Substitutions in a minibinder against a PTS EIIA domain

The target is the PTS EIIA type-1 domain-containing protein from Parolsenella.

Target sequence: MGEPMHKVLAPVSGTYVPIEDVADPVFAQKMMGDGFAVTPDSDVVVAPVSGEVTARYPTGHAYGLRADDGLELMVHVGIDTVEAGGDGFLPTAEKGQRVSAGDALVTFDHGLLAERGFDTSVIVVLLSVPEGSRVQKYAAAGEPMEAGRSVAAEY

Starting binder: RAIESFEVRPEPGGELAAIVKLTSESAERLQKIIEEVREKERAKGASEEEVEREVARAYHTLAVFVAFPNGIGVPDIFNASLDKDIFTINFIER

Backbone model:
Amino acid sequence: MGEPMHKVLAPVSGTYVPIEDVADPVFAQKMMGDGFAVTPDSDVVVAPVSGEVTARYPTGHAYGLRADDGLELMVHVGIDTVEAGGDGFLPTAEKGQRVSAGDALVTFDHGLLAERGFDTSVIVVLLSVPEGSRVQKYAAAGEPMEAGRSVAAEY
Amino acid sequence: RAIESFEVRPEPGGELAAIVKLTSESAERLQKIIEEVREKERAKGASEEEVEREVARAYHTLAVFVAFPNGIGVPDIFNASLDKDIFTINFIER
């Protein structure tokens, strides 16, 4: 129980949302894995872990990352935002790129998307955790998060 | 553990279908999620059309996650649904 854990950082500045409170029940019920979300108050979405970008949707709304220890996760920017067709998204990361935690993945105009009626929550789903690891989350609902600095989950 | 088999088939008009057989456990879990969506929307007084739109939204979320790791090209997913343990994703290859 005293072993060091690996950190998953907040992908965007804003306020912490427990995965169970995400407005989409497939996310909320952890169908694809444990995770968390942040309601953004900023436009820059960053890598929550160091590793490789394994996928990026052309619309720029979702990014796959694989950390060196085998963690695989997805950063999903907003709910149903594939329907925006890339409007409001300016990707900076590409498939195959190495990133450090805190490096920018995408800039998105969360105000524009909210104005269009999208839920702008930035969701992190831990798709595959290394064998023997357990996901632990300590932040309270509504807790302030700073992109690339606040610890949102450990494993 | 969620998926037993995965297969892509061509459809008329240049469309594609991913035929995803879920484990019995995952299929039951998704069915339960969908029933909860229906119950919540009906309790709000939603029409049957509104209920089915929310169900479709839930299926679409899962479809995105299934497409992502299984090497389906970057798809424009336009439908997804579950029949028993077969989850079908309909998409267009760009």

All structures and changes in binding described here are computational predictions rather than laboratory measurements.

1. Q: In the binder, I33 on helix 1 rests against target P25, Q29 and M31, while A67 on helix 2 has no consistent contact. What does I33V+A67V do?
A: The variant is expected to be a weaker binder, so the starting design remains the parent. The shorter V33 no longer reaches M31, which may explain the loss, although V67, still without a target partner, could contribute.

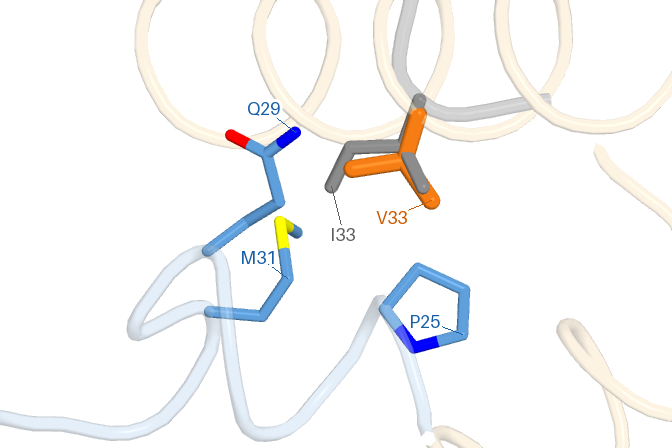
I33V beside target P25, Q29 and M31, with the old side chain gray, the new one orange and target residues blue. These views use one predicted model apiece and draw its polar contacts as dashes; the description keeps to bonds found in a majority of the models.

2. Q: Binder P69, in helix 2, makes no lasting contact with the target. How does P69K fare?
A: It is computed to be highly favorable, and this variant becomes the parent. K69 hydrogen-bonds to the backbone of target L127, the pose shifts, and binder R57 switches its salt bridge from target D80 to E83. Both the new bond and the removal of proline from a helix plausibly help.

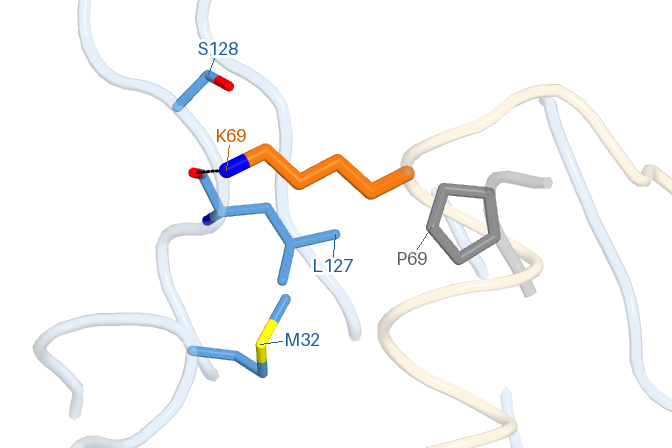
P69K with target M32, L127 and S128.

3. Q: Binder R57 on helix 2 lies against target D80 and E83, and loop residue V74 against target P58 and K95. What follows from R57K+V74S?
A: A stronger binder is expected, and both substitutions carry forward. K57 keeps the E83 salt bridge, while S74 only grazes target R56 and P58. These contacts do not explain the gain.

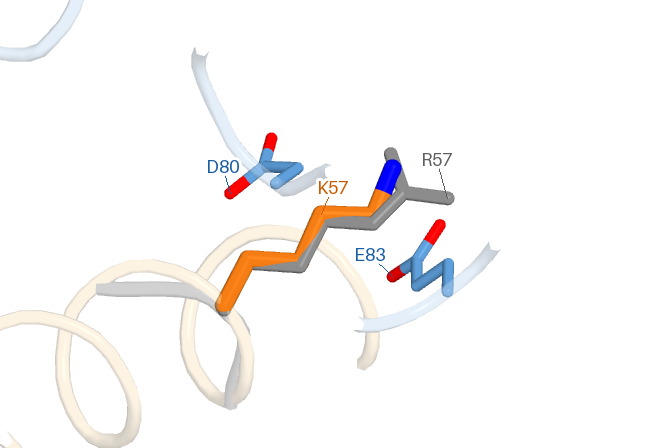
R57K with target D80 and E83.

4. Q: A58, on the binder's helix 2, just brushes target V26. What is the effect of A58V?
A: It is computed to be neutral, and the parent stays. Valine also only brushes V26, so its extra bulk apparently adds little packing. Binder T61 loses its hydrogen bond to target D24.

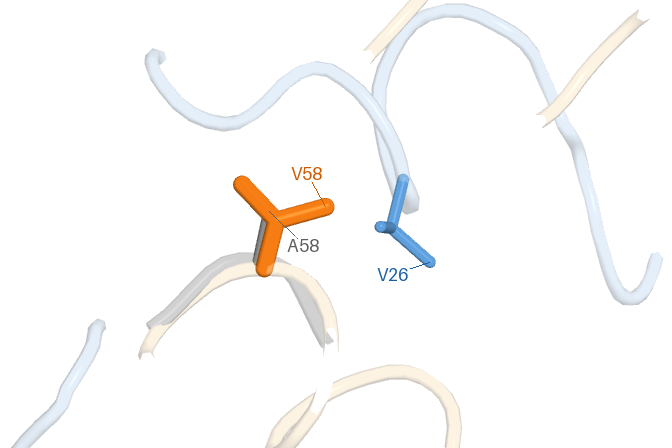
A58V with target V26.

5. Q: Binder D76, in strand 3, sits at the fringe of target Y57 and P58. Does D76I change anything?
A: Predicted binding is about the same, so the parent is kept. I76 settles against P58, but binder F65 loses target V26, perhaps an even trade.

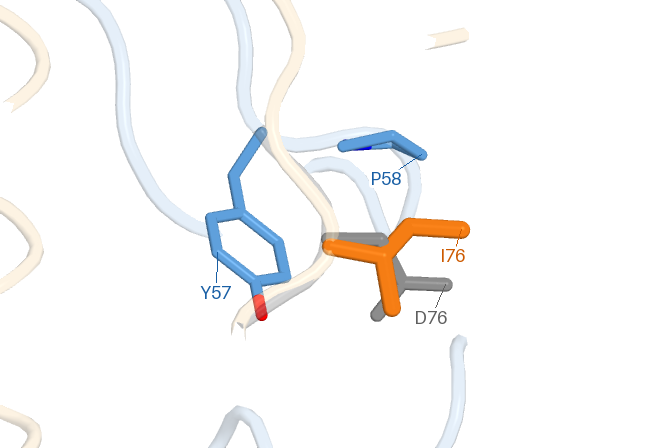
D76I with target Y57 and P58.

6. Q: On binder helix 2, L62 touches target M32, and F68 nestles among target A55, R56, Y57, A62, Y63, G64 and M74. What happens with L62E+F68L?
A: The pair is computed to be strongly unfavorable and is dropped. E62 places a charge against target M31 and M32, while L68 gains target L127 but loses R56, A62 and Y63. A carboxylate on a nonpolar patch and a less filled pocket could both be costly; this round cannot separate them.

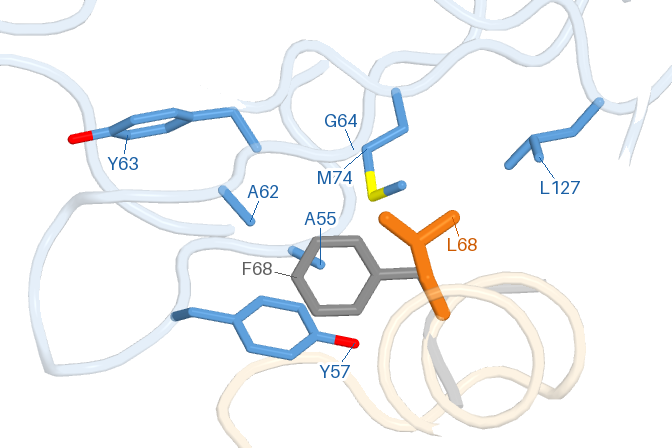
F68L with target A55, Y57, A62, Y63, G64, M74 and L127.

7. Q: Binder loop residue G73 shares a backbone hydrogen bond with target R56, and P75 in strand 3 leans on target Y57. How does G73Y+P75K compare with the parent?
A: It is expected to be a much weaker binder and is set aside. Y73 meets target A55 but lacks the backbone bond, and K75 contacts target P58 instead of Y57. Binder H60 also loses its hydrogen bond to Y57, suggesting a loosened hold on this stretch.

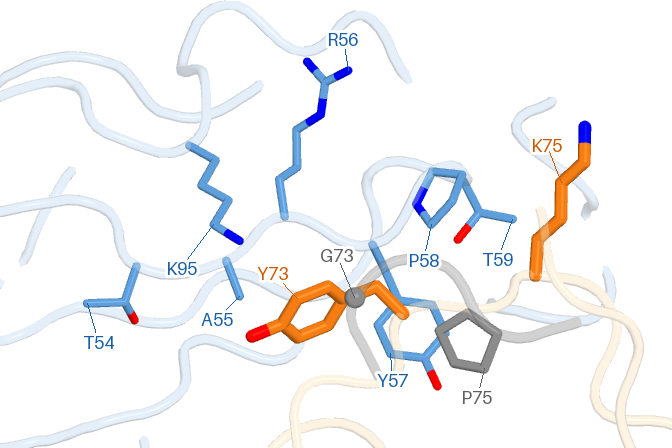
G73Y+P75K near target A55, R56, Y57 and P58, with the old binder overlaid on the new pose.

8. Q: F65, on binder helix 2, covers target V26, F27, M32, M74, V125 and L127. What does F65Y do?
A: The substitution is computed to be neutral and is not adopted. Y65 retains only M32 and L127, but new packing of binder T61 on target M32 and binder L62 on target V26 may compensate.

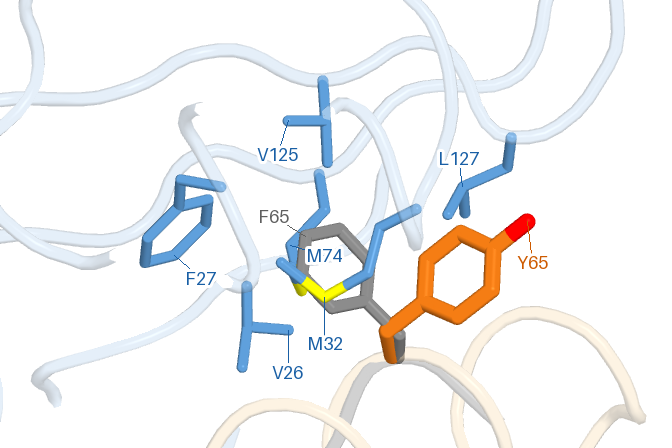
F65Y with target V26, F27, M32, M74, V125 and L127.

9. Q: Binder H60, in helix 2, hydrogen-bonds to target Y57 and lies against it and V82. What comes of H60Y?
A: A far weaker binder is expected, so the parent stands. Y60 keeps only V82, and binder F68 loses target R56 and Y57. The larger ring probably cannot reproduce histidine's hydrogen-bond geometry.

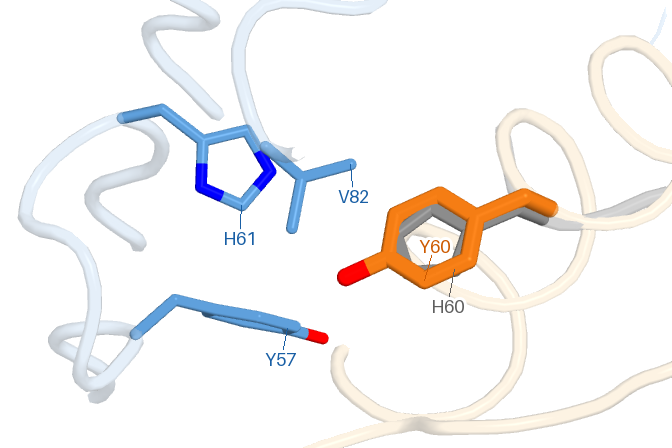
H60Y with target Y57, H61 and V82.

10. Q: Binder E36 on helix 1 hydrogen-bonds to target Q29, and loop residue I72 skims target A55. What is the result of E36A+I72L?
A: It is computed to be very unfavorable, and neither substitution is kept. Both new residues lack consistent contact, and binder H60 and T61 lose their hydrogen bonds to target Y57 and D24. The Q29 bond may help seat the binder, though its role is not isolated.

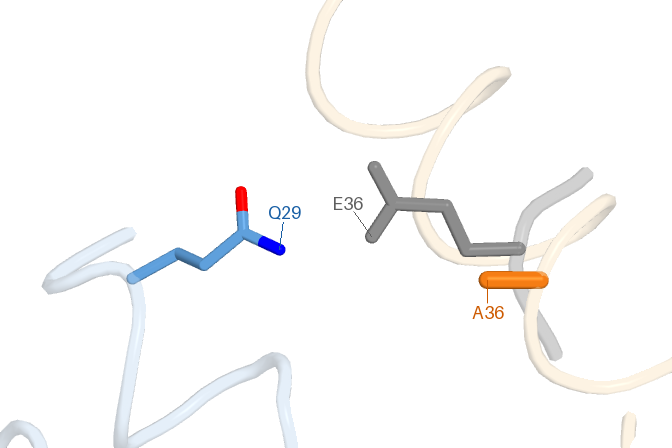
E36A with target Q29.

11. Q: On binder helix 1, S26 grazes target M31, while R29 rests on M31 and hydrogen-bonds to the backbone of target Q29. How does S26K+R29D fare?
A: Binding is expected to be similar, and the parent is retained. D29 makes only glancing contact with M31, but K26 bonds to the M31 backbone, possibly replacing the lost anchor.

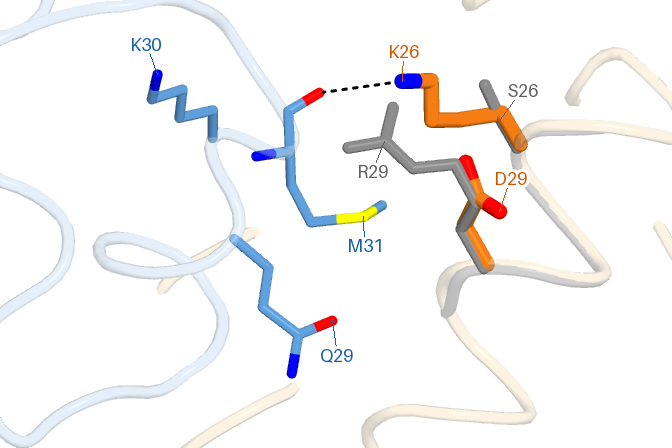
S26K+R29D with target Q29, K30 and M31.

12. Q: Binder K57 touches target D80 and forms a salt bridge with E83. What does the reversal K57R do?
A: It is computed to be neutral, so lysine stays. Arginine bridges to both acids without evident benefit. Either cation seems to serve, which hints that V74S mattered more in round 3.

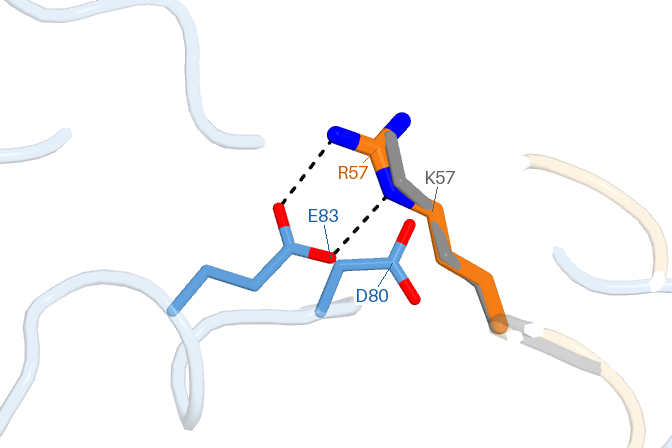
K57R with target D80 and E83.

13. Q: Binder F68 occupies the pocket around target A55, G64 and M74. What happens with F68V alone?
A: The variant is expected to be a weaker binder and is discarded. V68 reaches only A55 and M74. Consistent with round 6, this pocket seems to prefer a large aromatic ring.

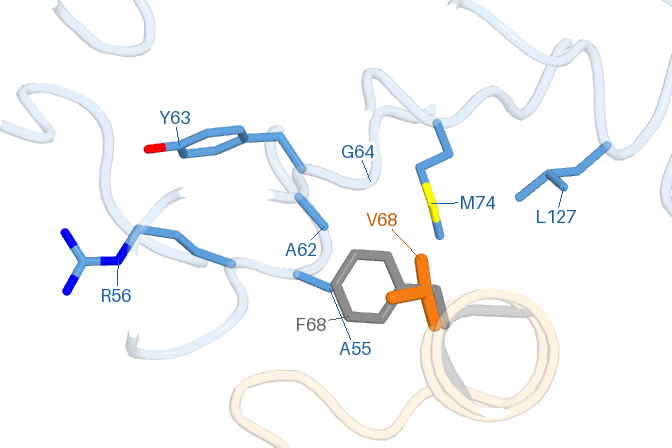
F68V with target A55, R56, A62, Y63, G64 and M74.

14. Q: Binder F65 spans the nonpolar patch around target F27 and M32, and binder G73 bonds to the target R56 backbone. What about F65I+G73Y?
A: Together they are computed to be neutral, leaving the parent in place. I65 holds target F27, M32 and M74, while Y73 touches target T54 and A55 and this time preserves the backbone bond. Tyrosine can evidently fit here, which casts suspicion on P75K, or its pairing with G73Y, in round 7.

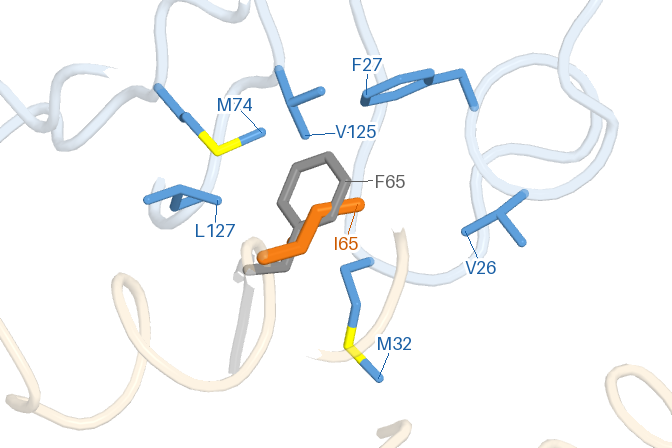
F65I with target V26, F27, M32, M74, V125 and L127.

15. Q: Binder I33 contacts target P25, Q29 and M31, and binder F65 still covers its nonpolar patch. What does I33L+F65M bring?
A: The result is expected to be a stronger binder and becomes the parent. L33 adds target V26, M65 keeps all of phenylalanine's partners except V26, and binder L30 and L62 gain target M31 and V26, respectively. Flexible methionine may let the helices settle more closely, but neither substitution is tested alone.

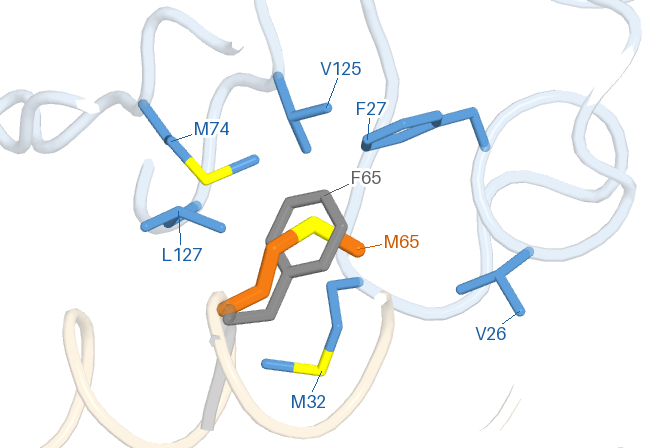
F65M with target V26, F27, M32, M74, V125 and L127.

16. Q: Binder L33 now touches target P25, V26, Q29 and M31, and binder K57 only target D80. How does L33I+K57R compare?
A: Little change in binding is expected, and the parent continues. I33 keeps the same partners, and R57 forms salt bridges with target D80 and E83. The two isomers look interchangeable here, pointing tentatively to M65 in the previous round.

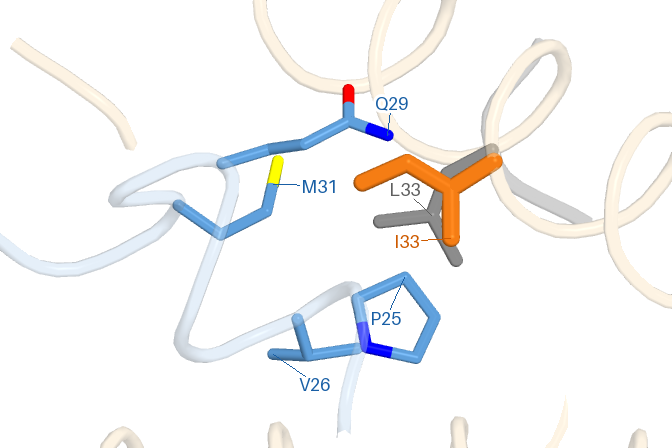
L33I with target P25, V26, Q29 and M31.

17. Q: Binder E4, in strand 1, has no regular target partner, and S26 lightly touches target M31. What does E4K+S26F do?
A: The pair is computed to be neutral and is not carried forward. K4 remains out of contact, and F26 lies against M31, perhaps too peripherally to matter.

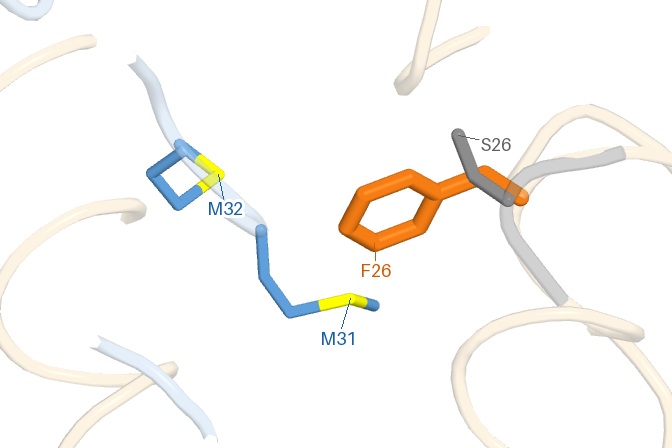
S26F with target M31 and M32.

18. Q: Binder T61, on helix 2, hydrogen-bonds to target D24 and presses against D24, V26 and F27, while binder P75 touches target Y57. What follows from T61N+P75Y?
A: The combination is computed to be unfavorable, so the parent remains. N61 keeps the hydrogen bond but loses packing against D24. Y75 still meets Y57, though binder F68 no longer does. Either substitution could be disturbing the fit.

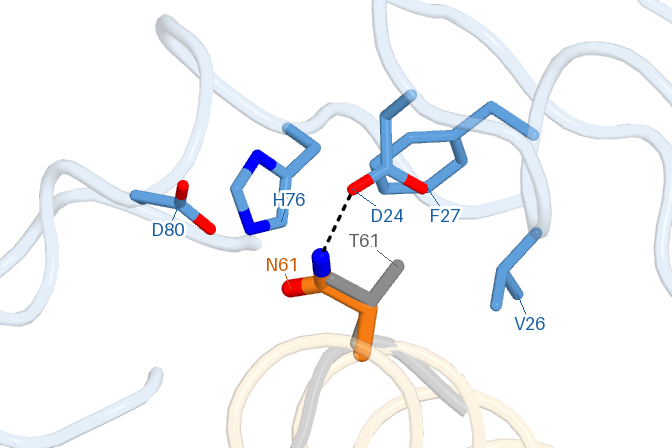
T61N with target D24, V26 and F27.

The best design overall comes from round 15 and carries I33L+R57K+F65M+P69K+V74S. It is expected to be a much stronger binder than the start, and its interface is predicted with confidence.

Final binder: RAIESFEVRPEPGGELAAIVKLTSESAERLQKLIEEVREKERAKGASEEEVEREVAKAYHTLAVMVAFKNGIGSPDIFNASLDKDIFTINFIER

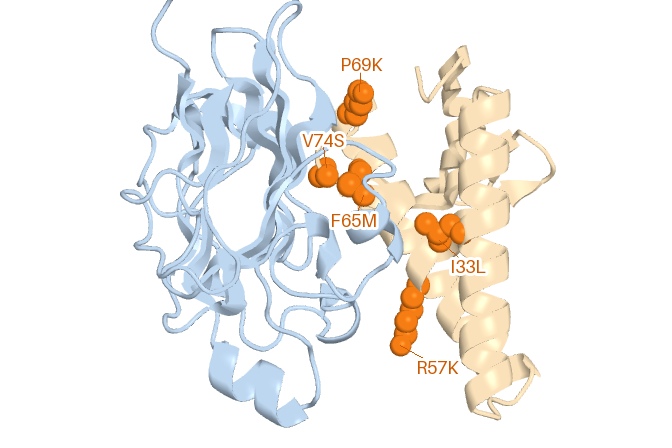
The whole final complex, with the target pale blue, the binder pale orange and side chains that differ from the start as orange spheres.

Against this target, the predictions favor an interface built around binder helix 2. It needs a large aromatic such as F68 in the pocket by target A55, G64 and M74, and a lysine at 69 reaching the target L127 backbone. Binder H60 and T61 supply hydrogen bonds to target Y57 and D24. Binder positions 33, 62 and 65 suit hydrophobic side chains facing target V26, F27, M31 and M32; position 65 tolerates several shapes, with methionine in the best design. Either lysine or arginine serves at binder position 57, near target D80 and E83.

The predictions also favor preserving binder E36's bond to target Q29, the backbone bond from binder position 73 to target R56, and binder P75 beside target Y57, although that evidence comes from paired substitutions. In the binder, they argue against proline at 69, tyrosine at 60 and a smaller residue at 68, and less certainly against a negative charge at 62 or a shorter side chain at 33.